# Designing a minibinder for a bacterial FAD-dependent monooxygenase

The target is an FAD-dependent monooxygenase from bacteria, possibly just one domain of it: MRTLLEPITDPVIREVREHIGDDSRVLYRPMDNLLLPPPWHRGRVVLIGDAVHATTPHLAAGAGIGIEDAIVLAEELAATTDLDDALVSFAQRRWERCRMVVHNSARLGVLEAAPGSEPDYVDVQAESYRLLAEPI

Its site combines a largely hydrophobic helical surface, a strand available for backbone pairing, and loops bearing charged residues.

We begin with this 70-residue minibinder: HRPMSERERRALAIARVLAARLRRAGLAGRVNIYRPRSADEDPFEPPEDLTATGRLVVRVLSERPDPRDQ

Predicted complex (target, then binder):
């Protein structure tokens, strides 16, 4: 069985793929790492949660990042009558926080495997937790 | 009888919170919440029965196969 790679934009993940050759013949455990830049909607269809930002569980913040999407989406839909404006505002409110979680979770995965990385790992984890404590 | 995957549990929790918040806001019935059946599906092209309603369609999961789930 072949492992599917999607979507890999992290330079470290791309480097591993390029090093091991033709992706169609590589067997490895998939990394569930996904980040789609906005827009997160097309017409009347909007993507939230793992549909736009799936990460490994290296950050244990206690709050579900996808649960936050549900809360914010409902707030934006209740606050405006123009659907497109609500969905644009939703993605704008969520983008940087979700991007930070995906990016830093991937970085923690790389650092976990690197010898002598403990200070960097701690720094990334501490920064991530500080940012996650900000209001959504 | 197979236990749900962690991704499926997250998607269900997201859907439940969204539905509850929309109900409190008086928006119940204006939204379809959709979980795709495969990773090959265009994320912005849901099944026709969902788009025919004119309601907002919310996708909460991009399902990708995990080899260990097979």
């Amino acid at each position: 069985m072949r492992t599917l790679l999607e979507p890999i934009t992290d330079p470290v993940i791309r480097e591993v793929r390029e090093h091991i050759g033709d992706d169609s013949r590589v067997l490895y455990r998939p990394m569930d790492n996904l980040l789609l830049p906005p827009p997160w909607h097309r017409g009347r269809v909007v993507l939230i949660g793992d549909a736009v930002h799936a990460t490994t569980p290296h950050l244990a913040a206690g709050a579900g990042i996808g649960i936050e999407d549900a809360i914010v989406l409902a707030e934006e839909l209740a606050a405006t009558t123009d659907l497109d404006d609500a969905l644009v505002s939703f993605a704008q409110r969520r983008w940087e926080r979700c991007r930070m979680v995906v990016h830093n979770s991937a970085r923690l995965g790389v650092l976990e495997a690197a010898p002598g990385s403990e200070p960097d790992y701690v720094d990334v984890q501490a920064e991530s937790y500080r940012l996650l404590a900000e209001p959504i | 009888h197979r236990p749900m995957s962690e991704r499926e549990r997250r998607a269900l929790a997201i859907a439940r919170v969204l539905a509850a918040r929309l109900r409190r806001a008086g928006l119940a019935g204006r939204v379809n919440i959709y979980r795709p059946r495969s990773a090959d599906e265009d994320p912005f092209e849901p099944p026709e029965d969902l788009t025919a309603t004119g309601r907002l369609v919310v996708r909460v999961l991009s399902e990708r196969p995990d080899p260990r789930d097979q």

Every structure and binding outcome here comes from computation, and none from experiment.

The binder's first helix lays I14, V17, L18, R21 and L22 along the target helix spanning G66 to A74. Its second strand, through V57 and R59, pairs with the backbone of target R44, V46 and I48, while binder R7 and R10 form salt bridges with target D50. Each candidate mutates the running best, initially this design, and is compared with it.

1. What is the predicted verdict on A13R + A25R? Neutral, so neither mutation is kept. Both lie in the binder's first helix. R13 only grazes target I67, as alanine did, while R25 now rests against target A74 and A78, where alanine just reached A78. Added contact need not mean a better design.

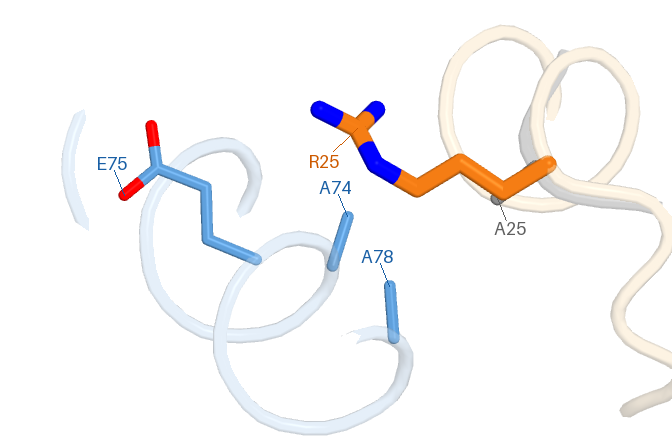
A25R beside target A74, E75 and A78, with the old side chain gray, the new one orange and target residues blue. In every panel, a dashed line is a polar contact in that particular model; only those that persist from model to model count as bonds in the text.

2. Should we expect L18V + L56A to enhance affinity, reduce it or leave it alone? Reduce it, and the pair is dropped. In the binder helix, V18 keeps target A70 but loses L73. In the loop, A56 gives up leucine's packing against target R44, V46, L77 and L87. Both smaller side chains probably leave hydrophobic surface uncovered, though we cannot divide the blame.

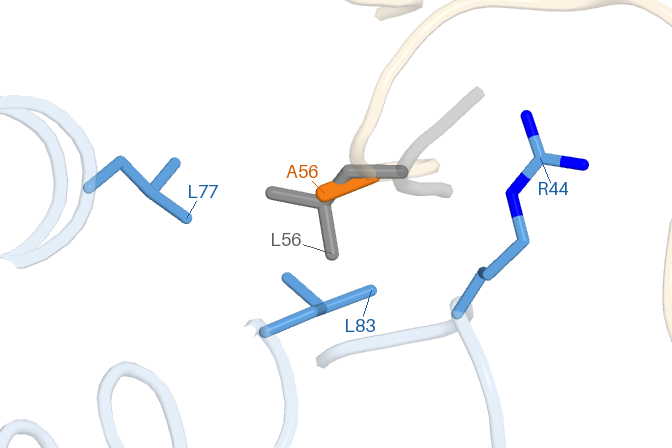
L56A with target R44, L77 and L83.

3. Is V60M + R64T likely to harm binding? No, it is likely neutral, and the running best stands. On the binder strand, M60 still meets target I48 and adds a backbone hydrogen bond to A51 as the pose shifts. Binder loop position 64 loses a faint touch on target M31. Either valine or methionine seems able to cover I48.

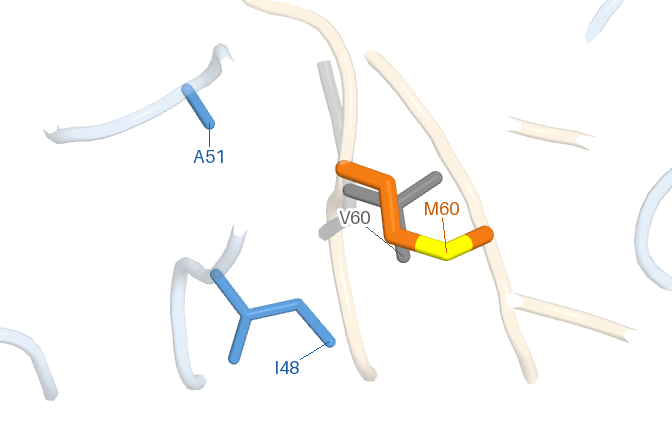
V60M with target I48 and A51.

4. How does the prediction judge L22T + R59L? Neutral, so we keep neither. Binder helix residue T22 still sits against target A74. Strand residue L59 preserves the packing on target V45 and L47 and the hydrogen bonds to V46 and I48. Those bonds belong to the backbone, which may explain why arginine is dispensable.

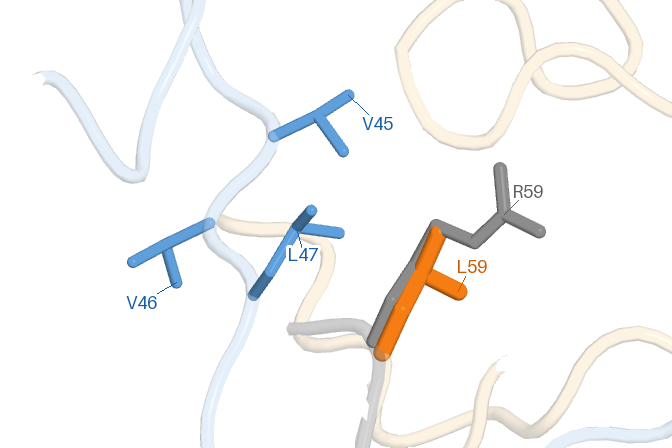
R59L with target V45, V46 and L47.

5. Where does R21E + P67A fall in predicted affinity: higher, lower or unchanged? About unchanged, and it is set aside. Despite its reversed charge, binder helix position 21 still lies against target I71 and A74, suggesting that the side chain's hydrocarbon stem does the work. Binder loop position 67 has no lasting contact in either form.

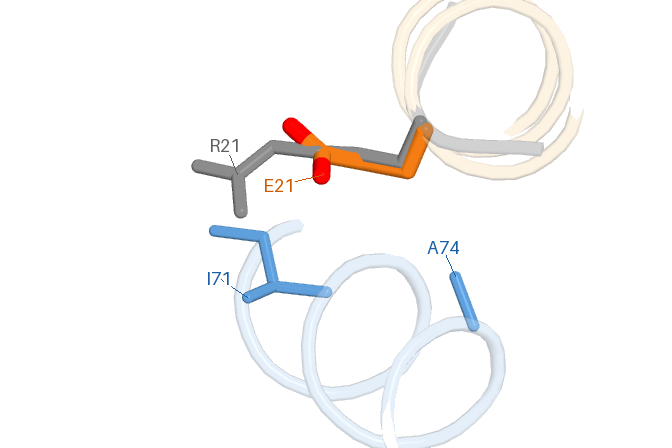
R21E with target I71 and A74.

6. Would R64D + R68V be expected to hurt binding? No, it looks neutral, and the starting design remains our running best. In the binder's tail, D64 loses a light touch on target M31, and V68 just reaches target R29. Such marginal contacts plausibly count for little.

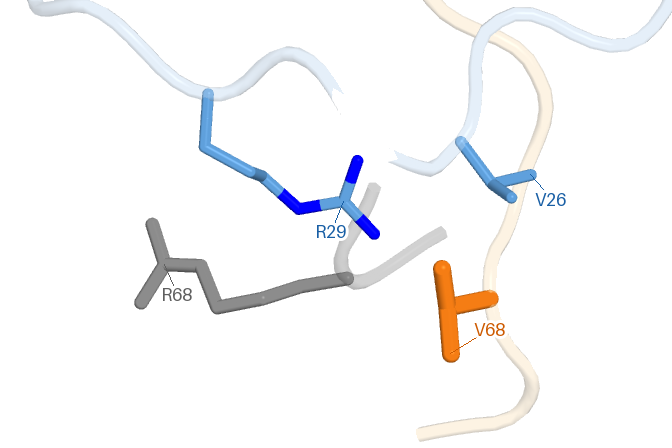
R68V with target V26 and R29.

7. What is the computed verdict on D42T + S62L? Beneficial, making this the running best. The two loop residues hardly explain it: T42 loses the salt bridge to target R42, and L62 trades faint contacts with target L34, D50 and A51 for one with V12. The shifted pose may matter more. Binder E45 now pairs with target R42, L61 meets target A51, and R64 hydrogen-bonds to the backbone of target D50, although binder L56 and V57 lose some packing.

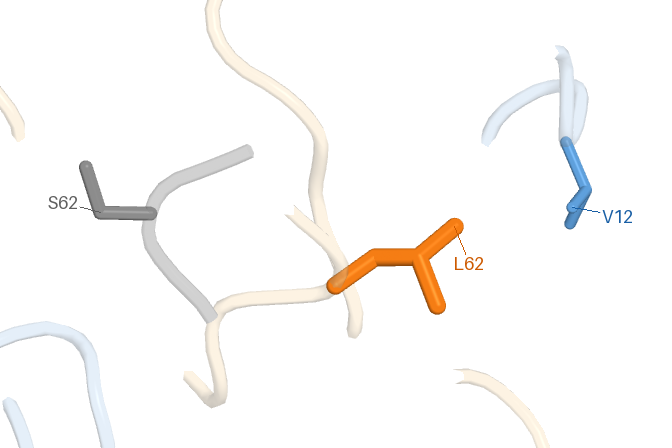
S62L with target V12.

8. Is R59M + L62S modelled as affinity-enhancing, affinity-reducing or neutral? Neutral, so R59 and L62 stay. M59 keeps the binder strand's backbone pairing and its contacts with target V45 and L47, while S62 brushes target D50 instead of V12. Binder E45 loses its salt bridge as L56 regains packing, perhaps in compensation. Leucine at 62 appears dispensable, at least alongside M59.

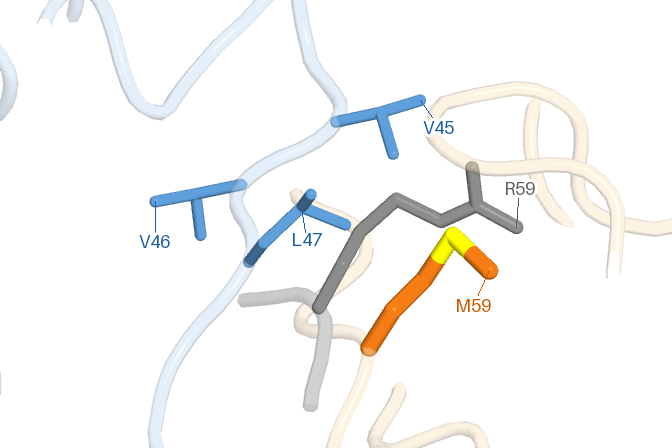
R59M with target V45, V46 and L47.

9. Is R16Q + L56W likely to damage binding? Yes, likely severely, and it is rejected. Binder helix position 16 has no steady hold on the target before or after. Loop residue L56 rested on target L77, whereas W56 merely skims target D50, and binder V60 now pairs with the backbone of target V46. Tryptophan may be too bulky for leucine's place, pushing the strand out of register.

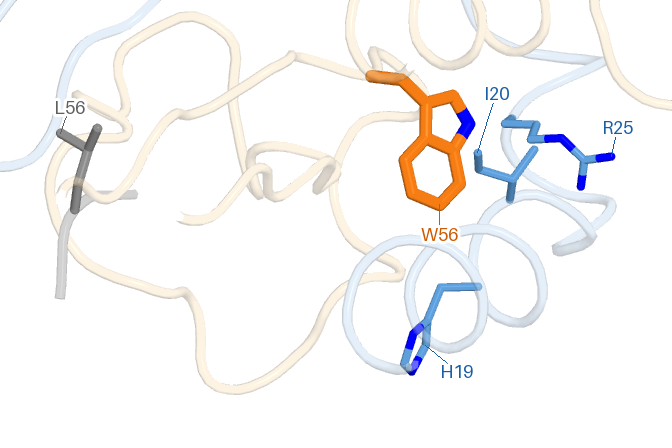
L56W with target H19, I20 and R25.

10. What verdict does the prediction give R2M + A25M? Strongly detrimental, so neither survives. Binder loop position 2 stays off the target. Helix residue M25 gains packing on target A74, L77 and A78, but binder L22 loses A74, binder L27 loses A78, and E45 loses its salt bridge. Methionine may displace its neighbours, yet arginine was tolerated here, so size alone is no explanation.

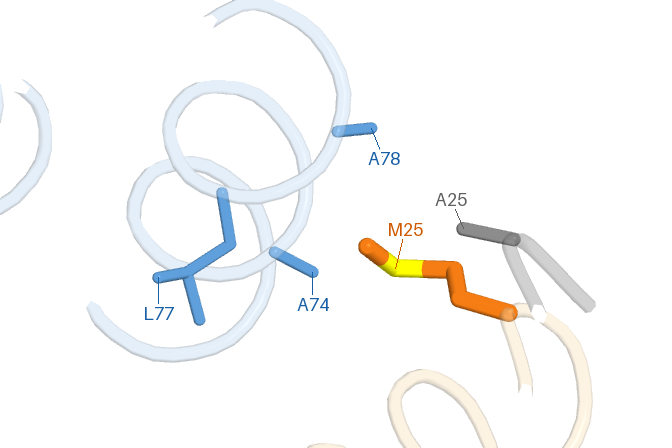
A25M with target A74, L77 and A78.

11. How should we classify the expected effect of A19M + R68Q on affinity? As neutral, leaving the running best in place. Binder helix position 19 moves from target M1 to L5 and P7. In the tail, Q68 removes a positive charge near target R29 but also the packing against it, so gain and loss may cancel.

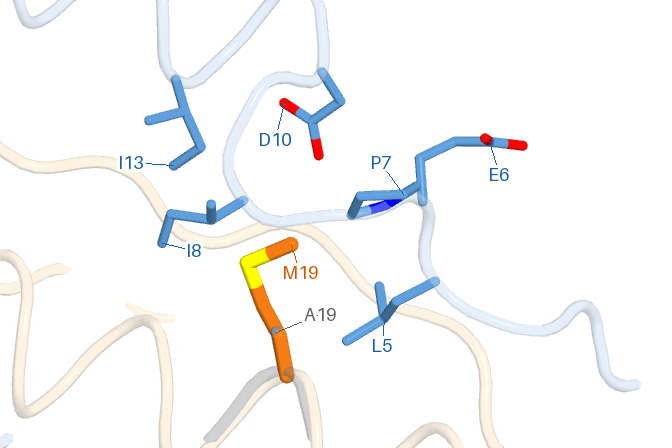
A19M with target L5, E6, P7, I8, D10 and I13.

12. Should we expect R10L + V17I to harm binding? Yes, greatly, and both helix mutations are discarded. L10 touches target A63 and I67 but cannot replace arginine's salt bridge to D50. I17 only skirts target I67, A70 and I71, where valine sat firmly on the first two, and binder I14 loses target I48. Lost charge pairing, a poorer fit or both could be responsible.

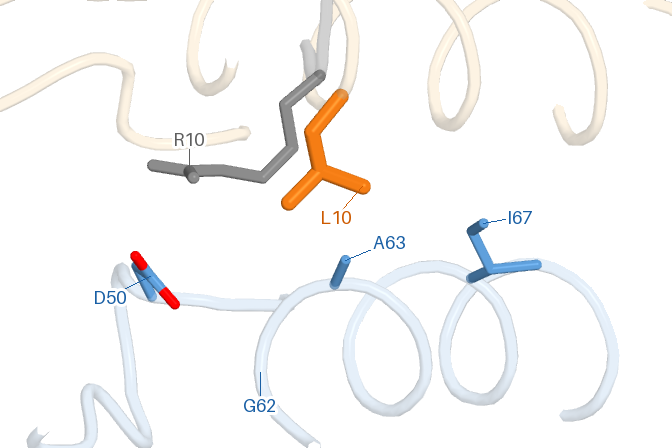
R10L with target D50, G62, A63 and I67.

13. What is the modelled verdict on A13L + L50A? Strongly detrimental, and the running best holds. Binder L13 now packs against target I67, while position 50, in the binder's second helix, makes no stable contact either way. Apart from the loss of binder E45's salt bridge, the contacts explain little. L50 might support the binder's own fold.

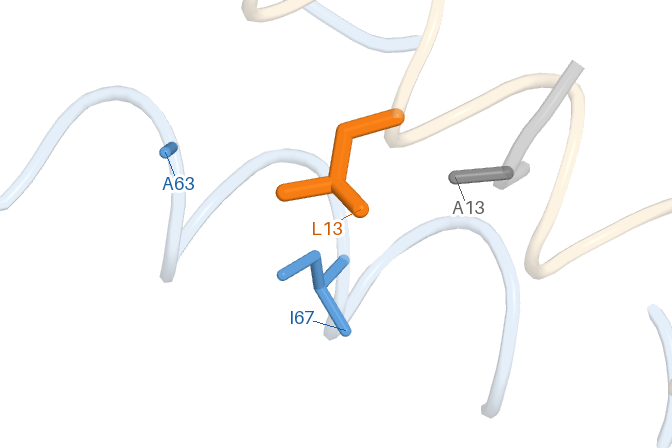
A13L with target A63 and I67.

14. Does E6D + I33Q raise, lower or preserve predicted affinity? It lowers it sharply and is dropped. Neither position, in the binder's first helix and first strand respectively, holds the target before or after. Yet binder E45 loses target R42, and R64 loses its bond to target D50. An indirect effect is plausible, since aspartate suits helices less than glutamate, and glutamine suits strands less than isoleucine.

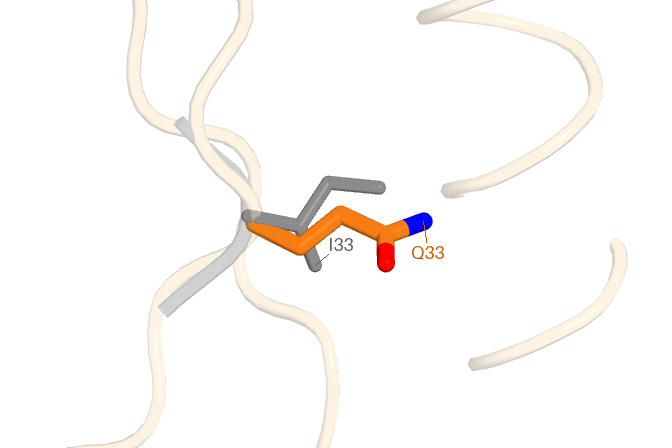
I33Q, with no target residue near enough to draw.

15. Is R30I + T42D likely to be harmful to binding? No, it is likely beneficial, and it becomes the running best. On the binder's first strand, I30 settles against target I8, where arginine had no lasting contact. In the loop, D42 restores the salt bridge to target R42. Both make chemical sense, but neither is tested alone, and an earlier candidate improved while losing D42.

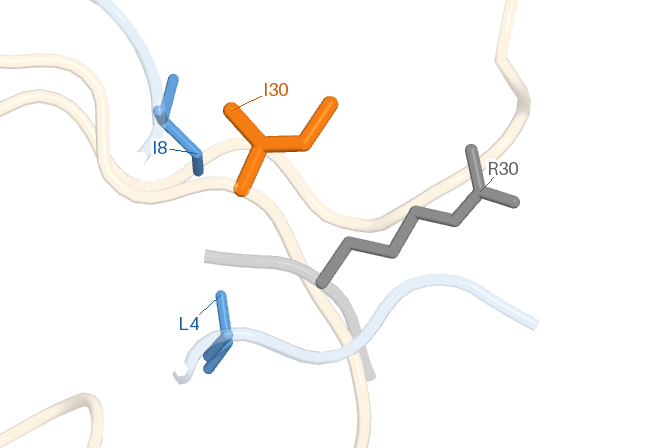
R30I with target L4 and I8.

16. What verdict should we expect for I14T + V60I? Neutral, so neither is adopted. Binder helix residue T14 retains target I48 and G66 but releases I67, while strand residue I60 still covers target I48. Binder I33 gains contact with target V16, which may offset the loss.

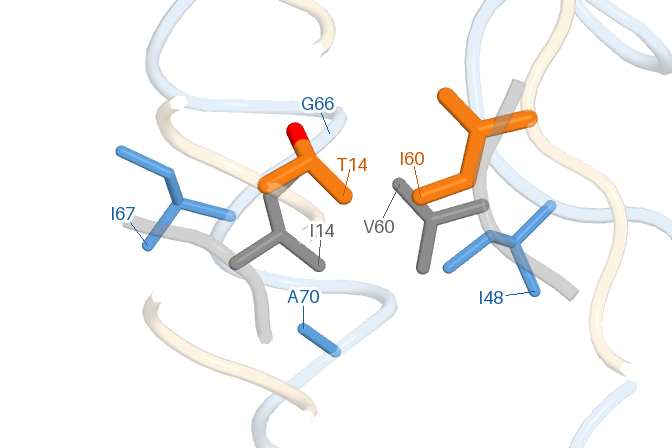
I14T + V60I with target I48, G66, I67 and A70.

17. Is A13R + R37E predicted to strengthen binding, weaken it or do neither? Neither, and the running best is unchanged. Binder helix residue R13 now leans on target I67, and loop position 37 stays clear of the target with either charge. Again, a candidate with a longer side chain at 13 shows no advantage.

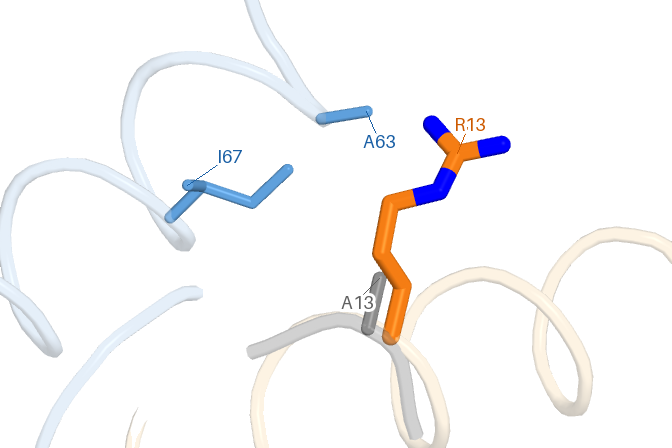
A13R with target A63 and I67.

18. Is binding likely to suffer from P36E + D69I? No, the pair is likely neutral, and it is not kept. Binder loop position 36 remains unengaged, and tail position 69 loses glancing contacts with target R25 and L27. Binder R68 also moves away from the like-charged target R29, without evident benefit.

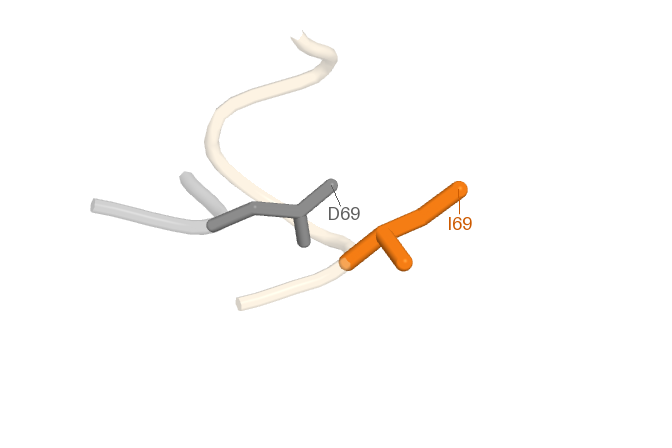
D69I, with no target residue close enough to show.

19. What is the predicted verdict on R35I + E45L? Strongly detrimental, so both loop mutations are rejected. I35 exchanges light contacts with target V16 and V26 for packing on I20. L45 cannot form glutamate's salt bridge with target R42, and binder D42 loses its bridge too. Binder R55 ends up near target R29, a like charge, while V60 pairs with target V46. Losing the acidic anchor may let the pose slip, though I35 could contribute.

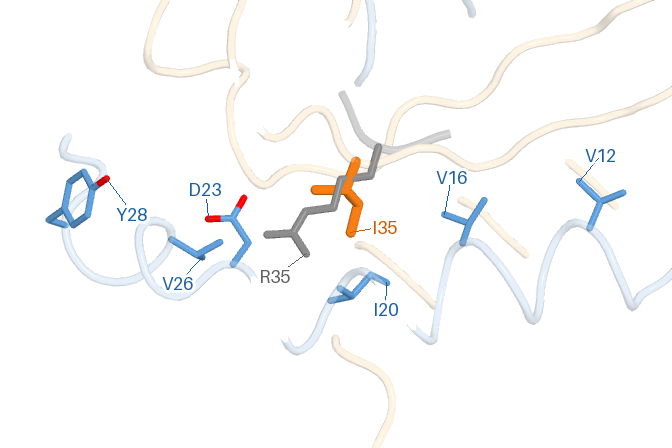
R35I with target V12, V16, I20, D23, V26 and Y28.

The best design overall is candidate 15, which differs from the start by R30I + S62L, position 42 having returned to aspartate. It is predicted to be far better than the start, with a confidently modelled interface. Its sequence is: HRPMSERERRALAIARVLAARLRRAGLAGIVNIYRPRSADEDPFEPPEDLTATGRLVVRVLLERPDPRDQ

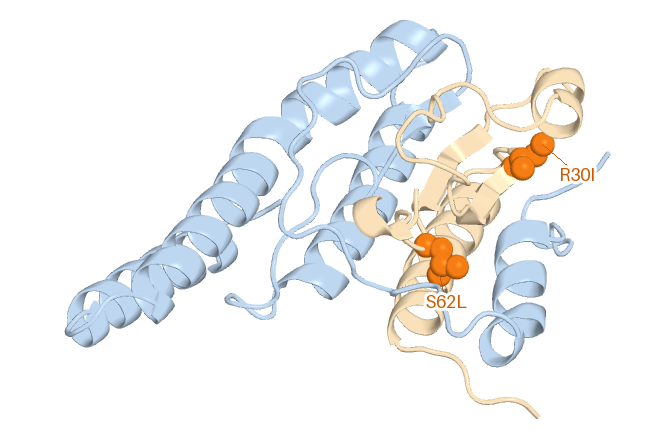
The final complex, with the target pale blue, the binder pale orange and the side chains changed by R30I + S62L as orange spheres.

So what does this target want? The predictions favor a hydrophobic helix face, binder I14, V17, L18 and L22, against target G66 to A74. Beside it they favor a strand, binder V57 to V60, that pairs with the target backbone and covers V45 to I48. Arginine, leucine and methionine all serve at binder position 59, as do valine, isoleucine and methionine at 60. Binder F44 supplies an aromatic ring near target W40 and H41, L56 a medium-sized hydrophobe against target L77 and L87, and I30 another against target I8.

Around that core, the predictions favor complementary charges: binder R10 for target D50, and acidic residues at binder 42 and 45 for target R42. Every severe decline loses the E45 bridge, but so does a neutral candidate, so it cannot be the whole story.

They disfavor candidates that shrink L18 and L56 together, put tryptophan at 56, or replace R10 or E45 with leucine. Candidates carrying L13 or M25, or altering the noncontacting I33 or L50, also fare poorly. Since mutations come in pairs, each warning is provisional, but extra packing at one position appears to be of little use if the rest of the interface is disturbed.